# Side-chain changes in a nanobody against a trigger factor C-terminal domain-containing protein

Target, a bacterial trigger factor C-terminal domain-containing protein: MLQEIVIKANAEESIKPLVEAAIRNQLKTLQHGITRTKERIAEFEKRAGVSSQEFVESLKAGTIEETLETIDWNMELAALKLLEGQYHSLSEARID

Starting nanobody, numbered sequentially along its chain: EVQLVESGGGLVQAGGSLRLSCVASGITLSGNILAWYRQPPGNERDWVATILDEGGVYADSVKGRFTVSRDNAKNTLYLQMNSLEPEDTATYYCWDRDNNIWGQGTLVTVSS

Modelled complex:
Amino acid sequence: MLQEIVIKANAEESIKPLVEAAIRNQLKTLQHGITRTKERIAEFEKRAGVSSQEFVESLKAGTIEETLETIDWNMELAALKLLEGQYHSLSEARID
Amino acid sequence: EVQLVESGGGLVQAGGSLRLSCVASGITLSGNILAWYRQPPGNERDWVATILDEGGVYADSVKGRFTVSRDNAKNTLYLQMNSLEPEDTATYYCWDRDNNIWGQGTLVTVSS
Repeated sequence: MLQEIVIKANAEESIKPLVEAAIRNQLKTLQHGITRTKERIAEFEKRAGVSSQEFVESLKAGTIEETLETIDWNMELAALKLLEGQYHSLSEARID
Repeated sequence: EVQLVESGGGLVQAGGSLRLSCVASGITLSGNILAWYRQPPGNERDWVATILDEGGVYADSVKGRFTVSRDNAKNTLYLQMNSLEPEDTATYYCWDRDNNIWGQGTLVTVSS
């Protein structure tokens, strides 16, 4: 669904460039988080010898052993999904 | 020198609420991915919730009941726990993923 936000400021200076800069800065923060999270996920995949797709399928099937490793792996995947969703949503924003 | 210290645990009746705090010293929490884990008696540590700069992700067992938040000015992570159940009885730990630092834990006991 298309969302629209109107920002009004009673100021002499245009706020548009300030808002655009804030969005760019948040996108950089999100990208850093995504990169860090993907690095941790890649480490899990390497140690386990299976892809995260295979891991998720095993979790859904209830066939995976719960260990600190698999619990942490699942947490990182959940975090990645949220980060990527936020990045995507914010990166599509247009300021008119 | 670098520490995470949890507080706010205690005994509470089922249906009750508690708010846990995790105060950091020696490091700045801003920008880090932070998490709450819990260890029920006789079980392994289990994931509860993770907070990003904005928003959090939750384990299915706590969704809708627990809320994670942070106050970067106070260098503090919070866990608001509502509608507590006896199954929530555990030692709760905060974790700074980016520095791999754990707190020492705070005990929550939920009586029926």

The site lay on the target's helices, with a largely nonpolar stretch (Met75, Ala78, Ala79, Leu82, Leu83) flanked by polar residues including Thr37, Arg40, Asp72, Glu76 and Gln86. All structures and binding changes described here came from computation, not experiment. Each variant was compared with the baseline, the best design up to that point.

## R97L

Arg97, in the binder's CDR3, formed a salt bridge with target Glu76 and a hydrogen bond to Thr37, while lying near the positive Arg36 and Arg40. With leucine there, predicted affinity was far lower. No reliable binding pose emerged, suggesting that the polar bonds were worth more than relief from charge repulsion.

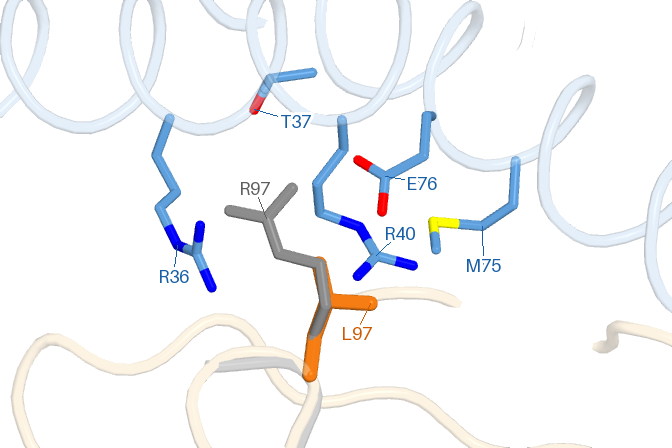
R97L overlaid on the baseline pose, with the old side chain gray, the new one orange and target residues, including Thr37 and Glu76, blue. In every panel, a dashed line is a polar contact in that particular model; the discussion ignores those that don't recur across predictions.

## I33T and R97G

This variant replaced binder Ile33 in CDR1, which grazed target Thr37 and Leu83, and removed the Arg97 side chain. Predicted affinity was lower, and the nanobody could not be placed with confidence. Glycine cannot form the Glu76 salt bridge, though either change could have contributed.

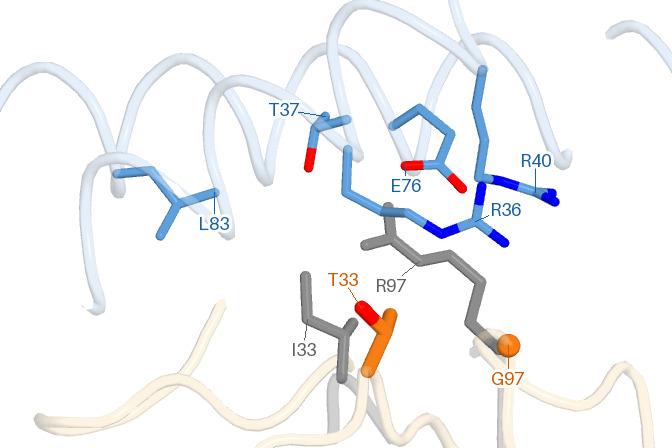
R97G and I33T overlaid on the baseline pose, with target Thr37, Glu76 and Leu83.

## R97I

Isoleucine took the place of binder Arg97 between target Thr37 and Glu76. The result was much lower predicted affinity, with no dependable pose. Like leucine, isoleucine probably had nothing to offer these polar partners.

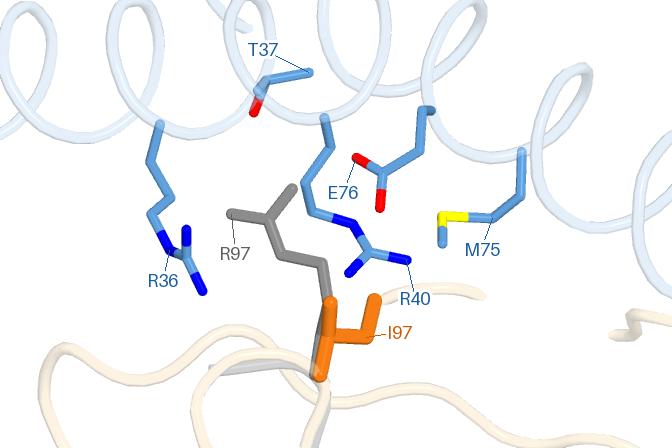
R97I overlaid on the baseline pose, with target Thr37, Arg40 and Glu76.

## L52I

Binder Leu52, in CDR2, rested against target Leu82 and Leu83. Exchanging it for its isomer lowered predicted affinity and left the pose uncertain. Isoleucine is similarly hydrophobic but branches nearer the backbone, so shape may have mattered here.

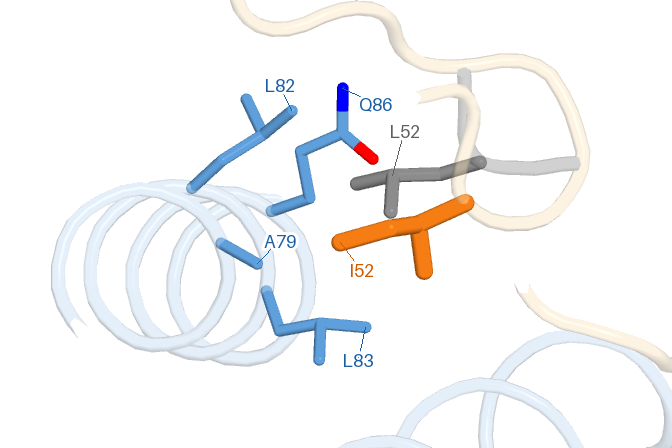
L52I beside target Leu82, Leu83 and Gln86.

## R97Y and D98W

Aromatic residues replaced binder Arg97 and Asp98, which formed salt bridges with target Glu76 and Arg36, respectively. Predicted affinity fell sharply. No credible complex was obtained, plausibly because both charge pairs were lost and bulky rings were added to a polar patch.

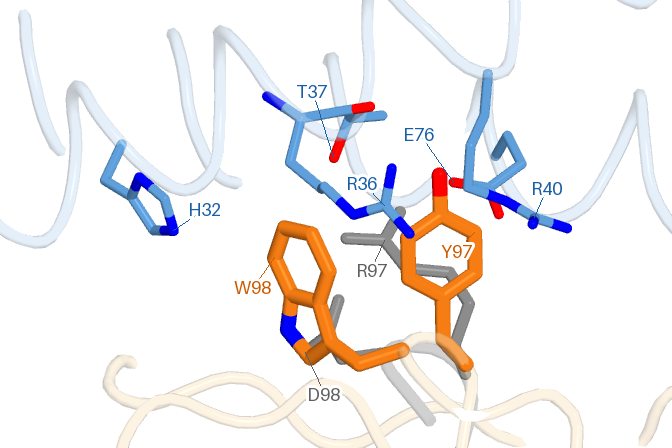
R97Y and D98W overlaid on the baseline pose, with target Arg36, Arg40 and Glu76.

## G55D

Binder Gly55, in CDR2, only brushed target Leu82. Aspartate at this position gave higher predicted affinity, and the variant became the baseline. Asp55 accepted a hydrogen bond from Gln86, and the pose shifted so that binder Ile33 packed against Ala79 and Leu83, and binder Tyr37 against Met75. The gain probably reflected both the new bond and this closer seating.

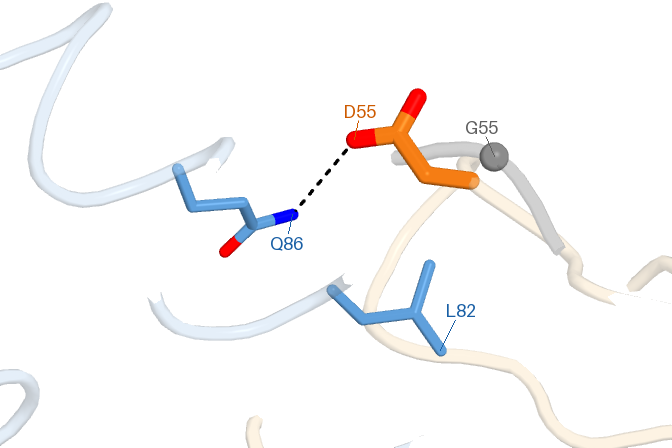
G55D with target Leu82 and Gln86, the earlier binder overlaid on the new pose.

## L52I, D55L, G56K and V57Y

These changes all fell in CDR2, where Leu52 and Asp55 engaged target Gln86, Gly56 skimmed Leu82, and Val57 lay against Ala78 and Leu82. Predicted affinity was far lower, without a settled pose. Leu55 could not keep the side-chain hydrogen bond, and the larger residues may have crowded the helix.

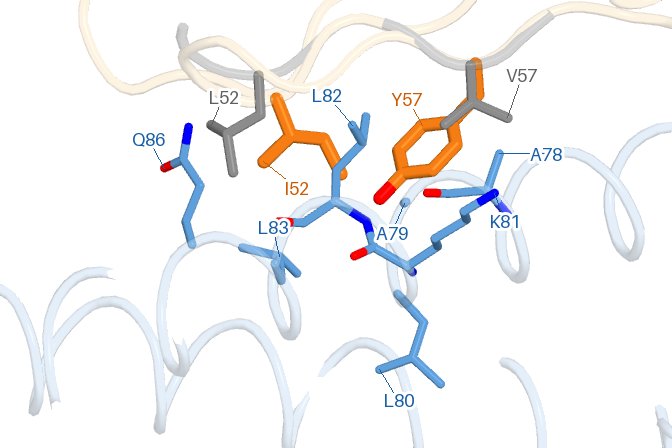
V57Y and L52I overlaid on the baseline pose, with target Ala78, Leu82 and Leu83.

## I51V, L52Q, G56S and R97G

Binder Ile51 and Gly56 made marginal contact with target Leu82, whereas Leu52 packed on Leu82, Leu83 and Gln86, and Arg97 paired with Glu76. Changing them together brought a large drop in predicted affinity. The pose was unresolved, perhaps because contacts at both ends of the site were disturbed at once.

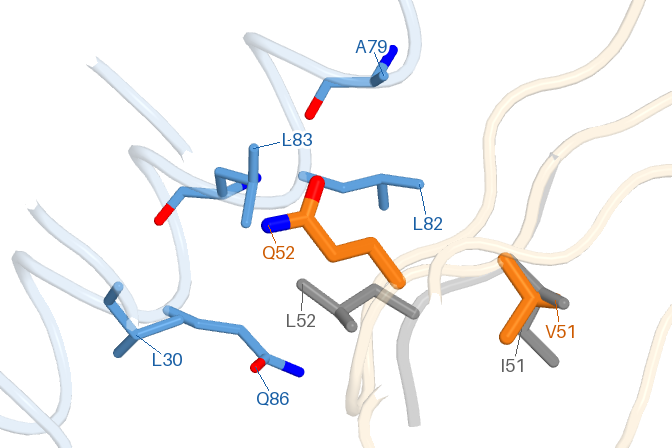
L52Q and I51V overlaid on the baseline pose, with target Leu82, Leu83 and Gln86.

## I33T

Binder Ile33, now packed against target Ala79 and Leu83, was changed to threonine alone. Predicted affinity was lower. The nanobody adopted a different pose, in which Thr33 only grazed Leu27, Tyr87 and Ser91. A smaller, more polar side chain probably suited the original nonpolar patch less well.

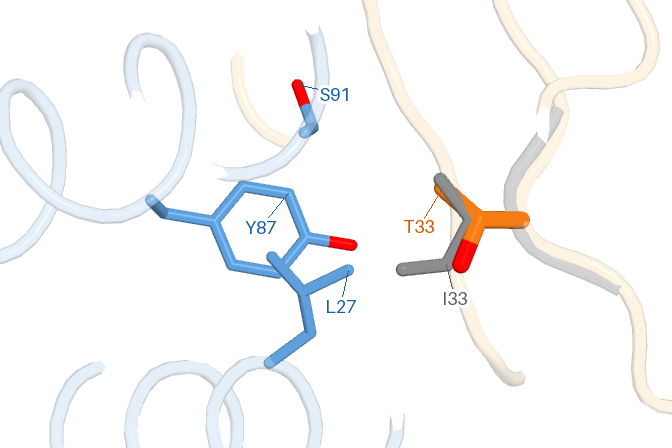
I33T with target Leu27, Tyr87 and Ser91, the earlier binder overlaid on the new pose.

## L52M, D55A, G56S and R97W

This variant altered the binder's Leu52, Asp55 and Gly56, around target Leu82 and Gln86, along with Arg97 at Glu76. It had much lower predicted affinity and no trustworthy pose. Loss of the Asp55 hydrogen bond and the Arg97 salt bridge was a likely cause, though the changes could not be separated.

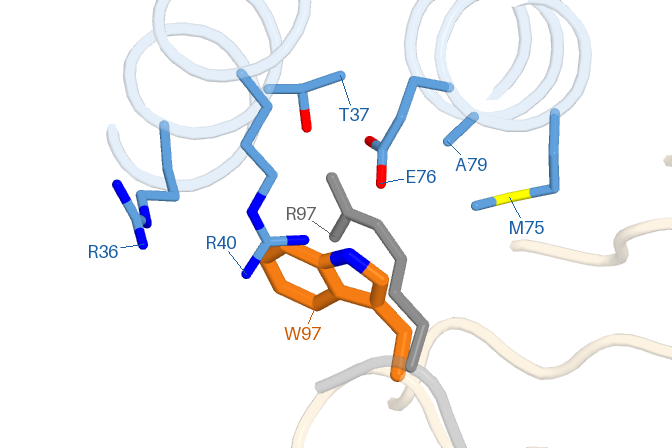
R97W overlaid on the baseline pose, with target Thr37, Arg40 and Glu76.

## I33Y, T50W, I51V and R97T

Large rings replaced binder Ile33, on target Ala79 and Leu83, and Thr50, on Leu82. Ile51, at the edge of Leu82, and Arg97, paired with Glu76, were shortened. Predicted affinity dropped steeply, and no clear pose was found. The rings may have been too bulky, and threonine could not replace the salt bridge.

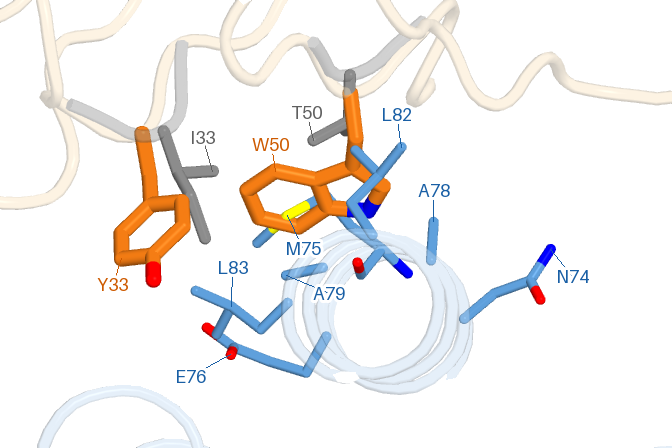
I33Y and T50W overlaid on the baseline pose, with target Ala79, Leu82 and Leu83.

## D53E and G56A

In the binder's CDR2, Asp53 hydrogen-bonded to target Gln86, and Gly56 lightly touched Leu82. Lengthening each by one carbon produced higher predicted affinity, so both changes entered the baseline. The contacts did not explain the gain, since Glu53 lost the hydrogen bond and Ala56 still only skimmed Leu82. Alanine may have stiffened the loop.

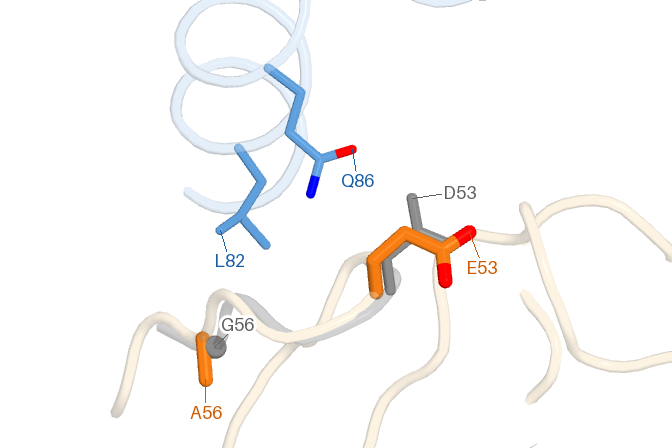
D53E and G56A beside target Leu82 and Gln86.

## L34T, E53D, V57L and N99S

Binder Leu34 and Asn99 had no steady target contact, Glu53 brushed Gln86, and Val57 packed on Ala78 and Leu82. With all of them changed, predicted affinity was lower. Asp53 regained its bond to Gln86, Leu57 additionally reached Lys81, and Arg97 met Ala79. However, the framework lost the hydrogen bond from Tyr37 to target Asp72, and the packing of Glu44 on Leu68 and Trp47 on Asn74. These losses may have outweighed the gains.

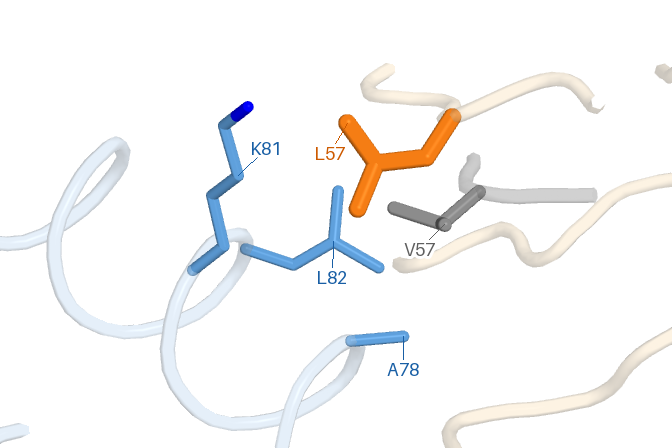
V57L beside target Ala78, Lys81 and Leu82.

## L52S, E53H, W95M and R97E

The binder residues replaced were Leu52 and Glu53 near target Gln86, Trp95 on Met75, and Arg97 at Glu76. Far lower predicted affinity followed, with no convincing pose. Glu97 would be expected to repel Glu76, while the smaller residues at 52 and 95 offered less packing surface.

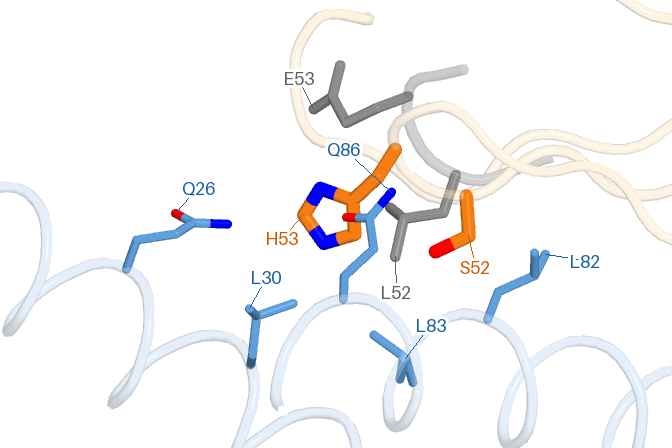
L52S and E53H overlaid on the baseline pose, with target Leu82, Leu83 and Gln86.

## D55V

Valine replaced binder Asp55, the hydrogen-bond partner of target Gln86. This single change made predicted affinity much lower. Val55 packed on Leu82 but could not bond to Gln86, suggesting that nonpolar contact was a poor substitute. Its branched side chain may also have strained a loop position that accepted glycine and aspartate.

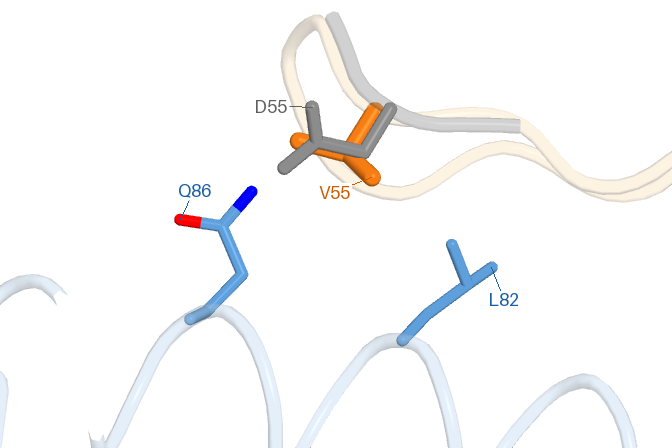
D55V beside target Leu82 and Gln86.

## L52G, E53D, D55S and A56G

This variant shortened binder Leu52, Glu53, Asp55 and Ala56, which together faced target Leu82, Leu83 and Gln86. Predicted affinity was far below the baseline's. The pose could not be established, possibly because the loop had lost packing and the added glycines made it more flexible.

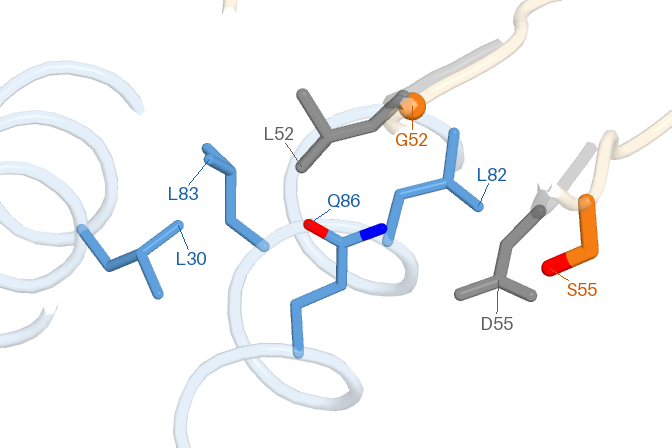
L52G and D55S overlaid on the baseline pose, with target Leu82, Leu83 and Gln86.

## G31N

Binder Gly31, in CDR1, made no lasting contact with the target. Asparagine there left predicted affinity essentially unchanged, and the baseline was retained. Asn31 nevertheless hydrogen-bonded to Gln26 and packed on Thr29, while binder Thr50 gained contact with Ala78 and Ala79, and Arg97 with Arg40. An exposed hydrogen bond may merely have replaced one with water.

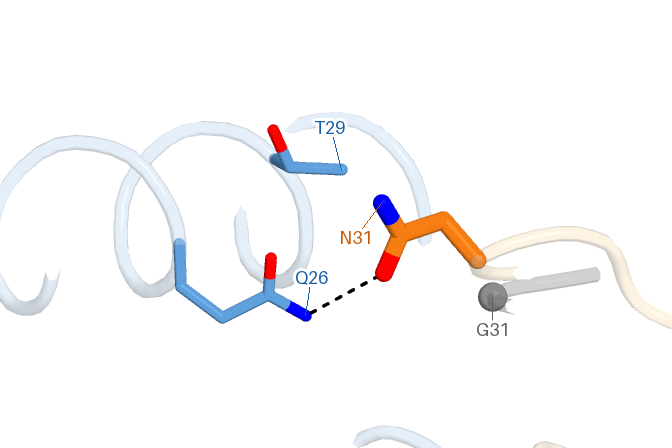
G31N beside target Gln26 and Thr29.

## S30D, G31N, I33L and L52H

Binder Ser30 and Gly31 lacked steady contacts, Ile33 lay on target Ala79 and Leu83, and Leu52 packed on Leu82, Leu83 and Gln86, with a backbone hydrogen bond to Gln86. The combined changes gave higher predicted affinity and were kept.

His52 preserved the leucine's contacts and added another hydrogen bond to Gln86, as suits a ring that can both pack and bond. Asn31 again engaged Gln26 and Thr29, Leu33 kept only Leu83, and Asp30 made no steady contact. Binder Asp55 gained packing on Leu82 and Arg97 on Arg40, while Trp47 lost Asn74 and Thr50 lost Leu82. His52 was a plausible contributor, but no variant tested it alone.

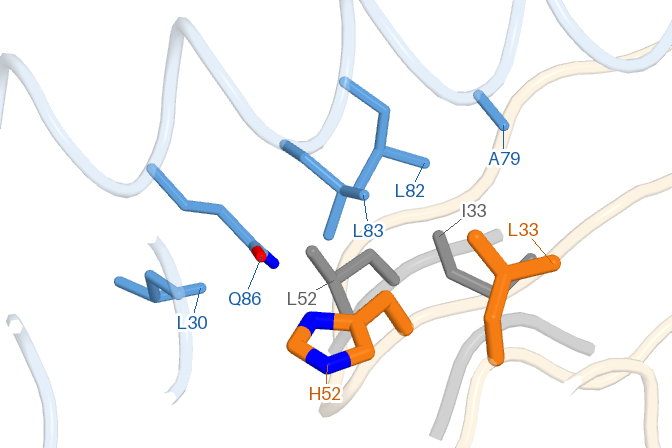
L52H and I33L beside target Leu82, Leu83 and Gln86.

## The final design and the target's preferences

This last variant was the best overall, carrying S30D, G31N, I33L, L52H, D53E, G55D and G56A. Its predicted affinity was far higher than that of the starting nanobody, although the modelled interface was only moderately certain.

Final sequence: EVQLVESGGGLVQAGGSLRLSCVASGITLDNNLLAWYRQPPGNERDWVATIHEEDAVYADSVKGRFTVSRDNAKNTLYLQMNSLEPEDTATYYCWDRDNNIWGQGTLVTVSS

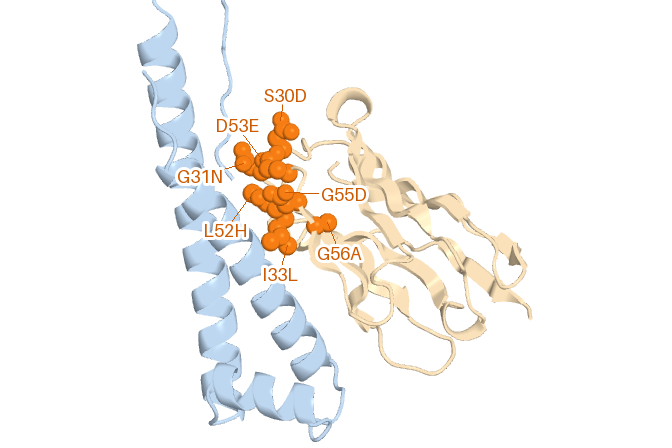
The final complex, with the target pale blue, the binder pale orange and side chains that differ from the start as orange spheres.

The predictions favored a nonpolar center with polar partners at each end. Target Met75, Ala78, Leu82 and Leu83 were covered by binder Trp47, Trp95, Val57 and a hydrophobic residue at 33, either isoleucine or leucine. Around target Gln86, the favored design offered hydrogen bonds from Asp55 and His52, both of which also packed on the helix. At the other end, binder Arg97 engaged Glu76 and Thr37, while framework Tyr37 and Arg45 bonded to Asp72.

The predictions argued against replacing Arg97, since every variant lacking it fared worse, and against valine at 55, threonine at 33 or isoleucine at 52. Added contacts alone were not enough: the favored changes preserved the Glu76 salt bridge and the nonpolar center while offering polar side chains to Gln86.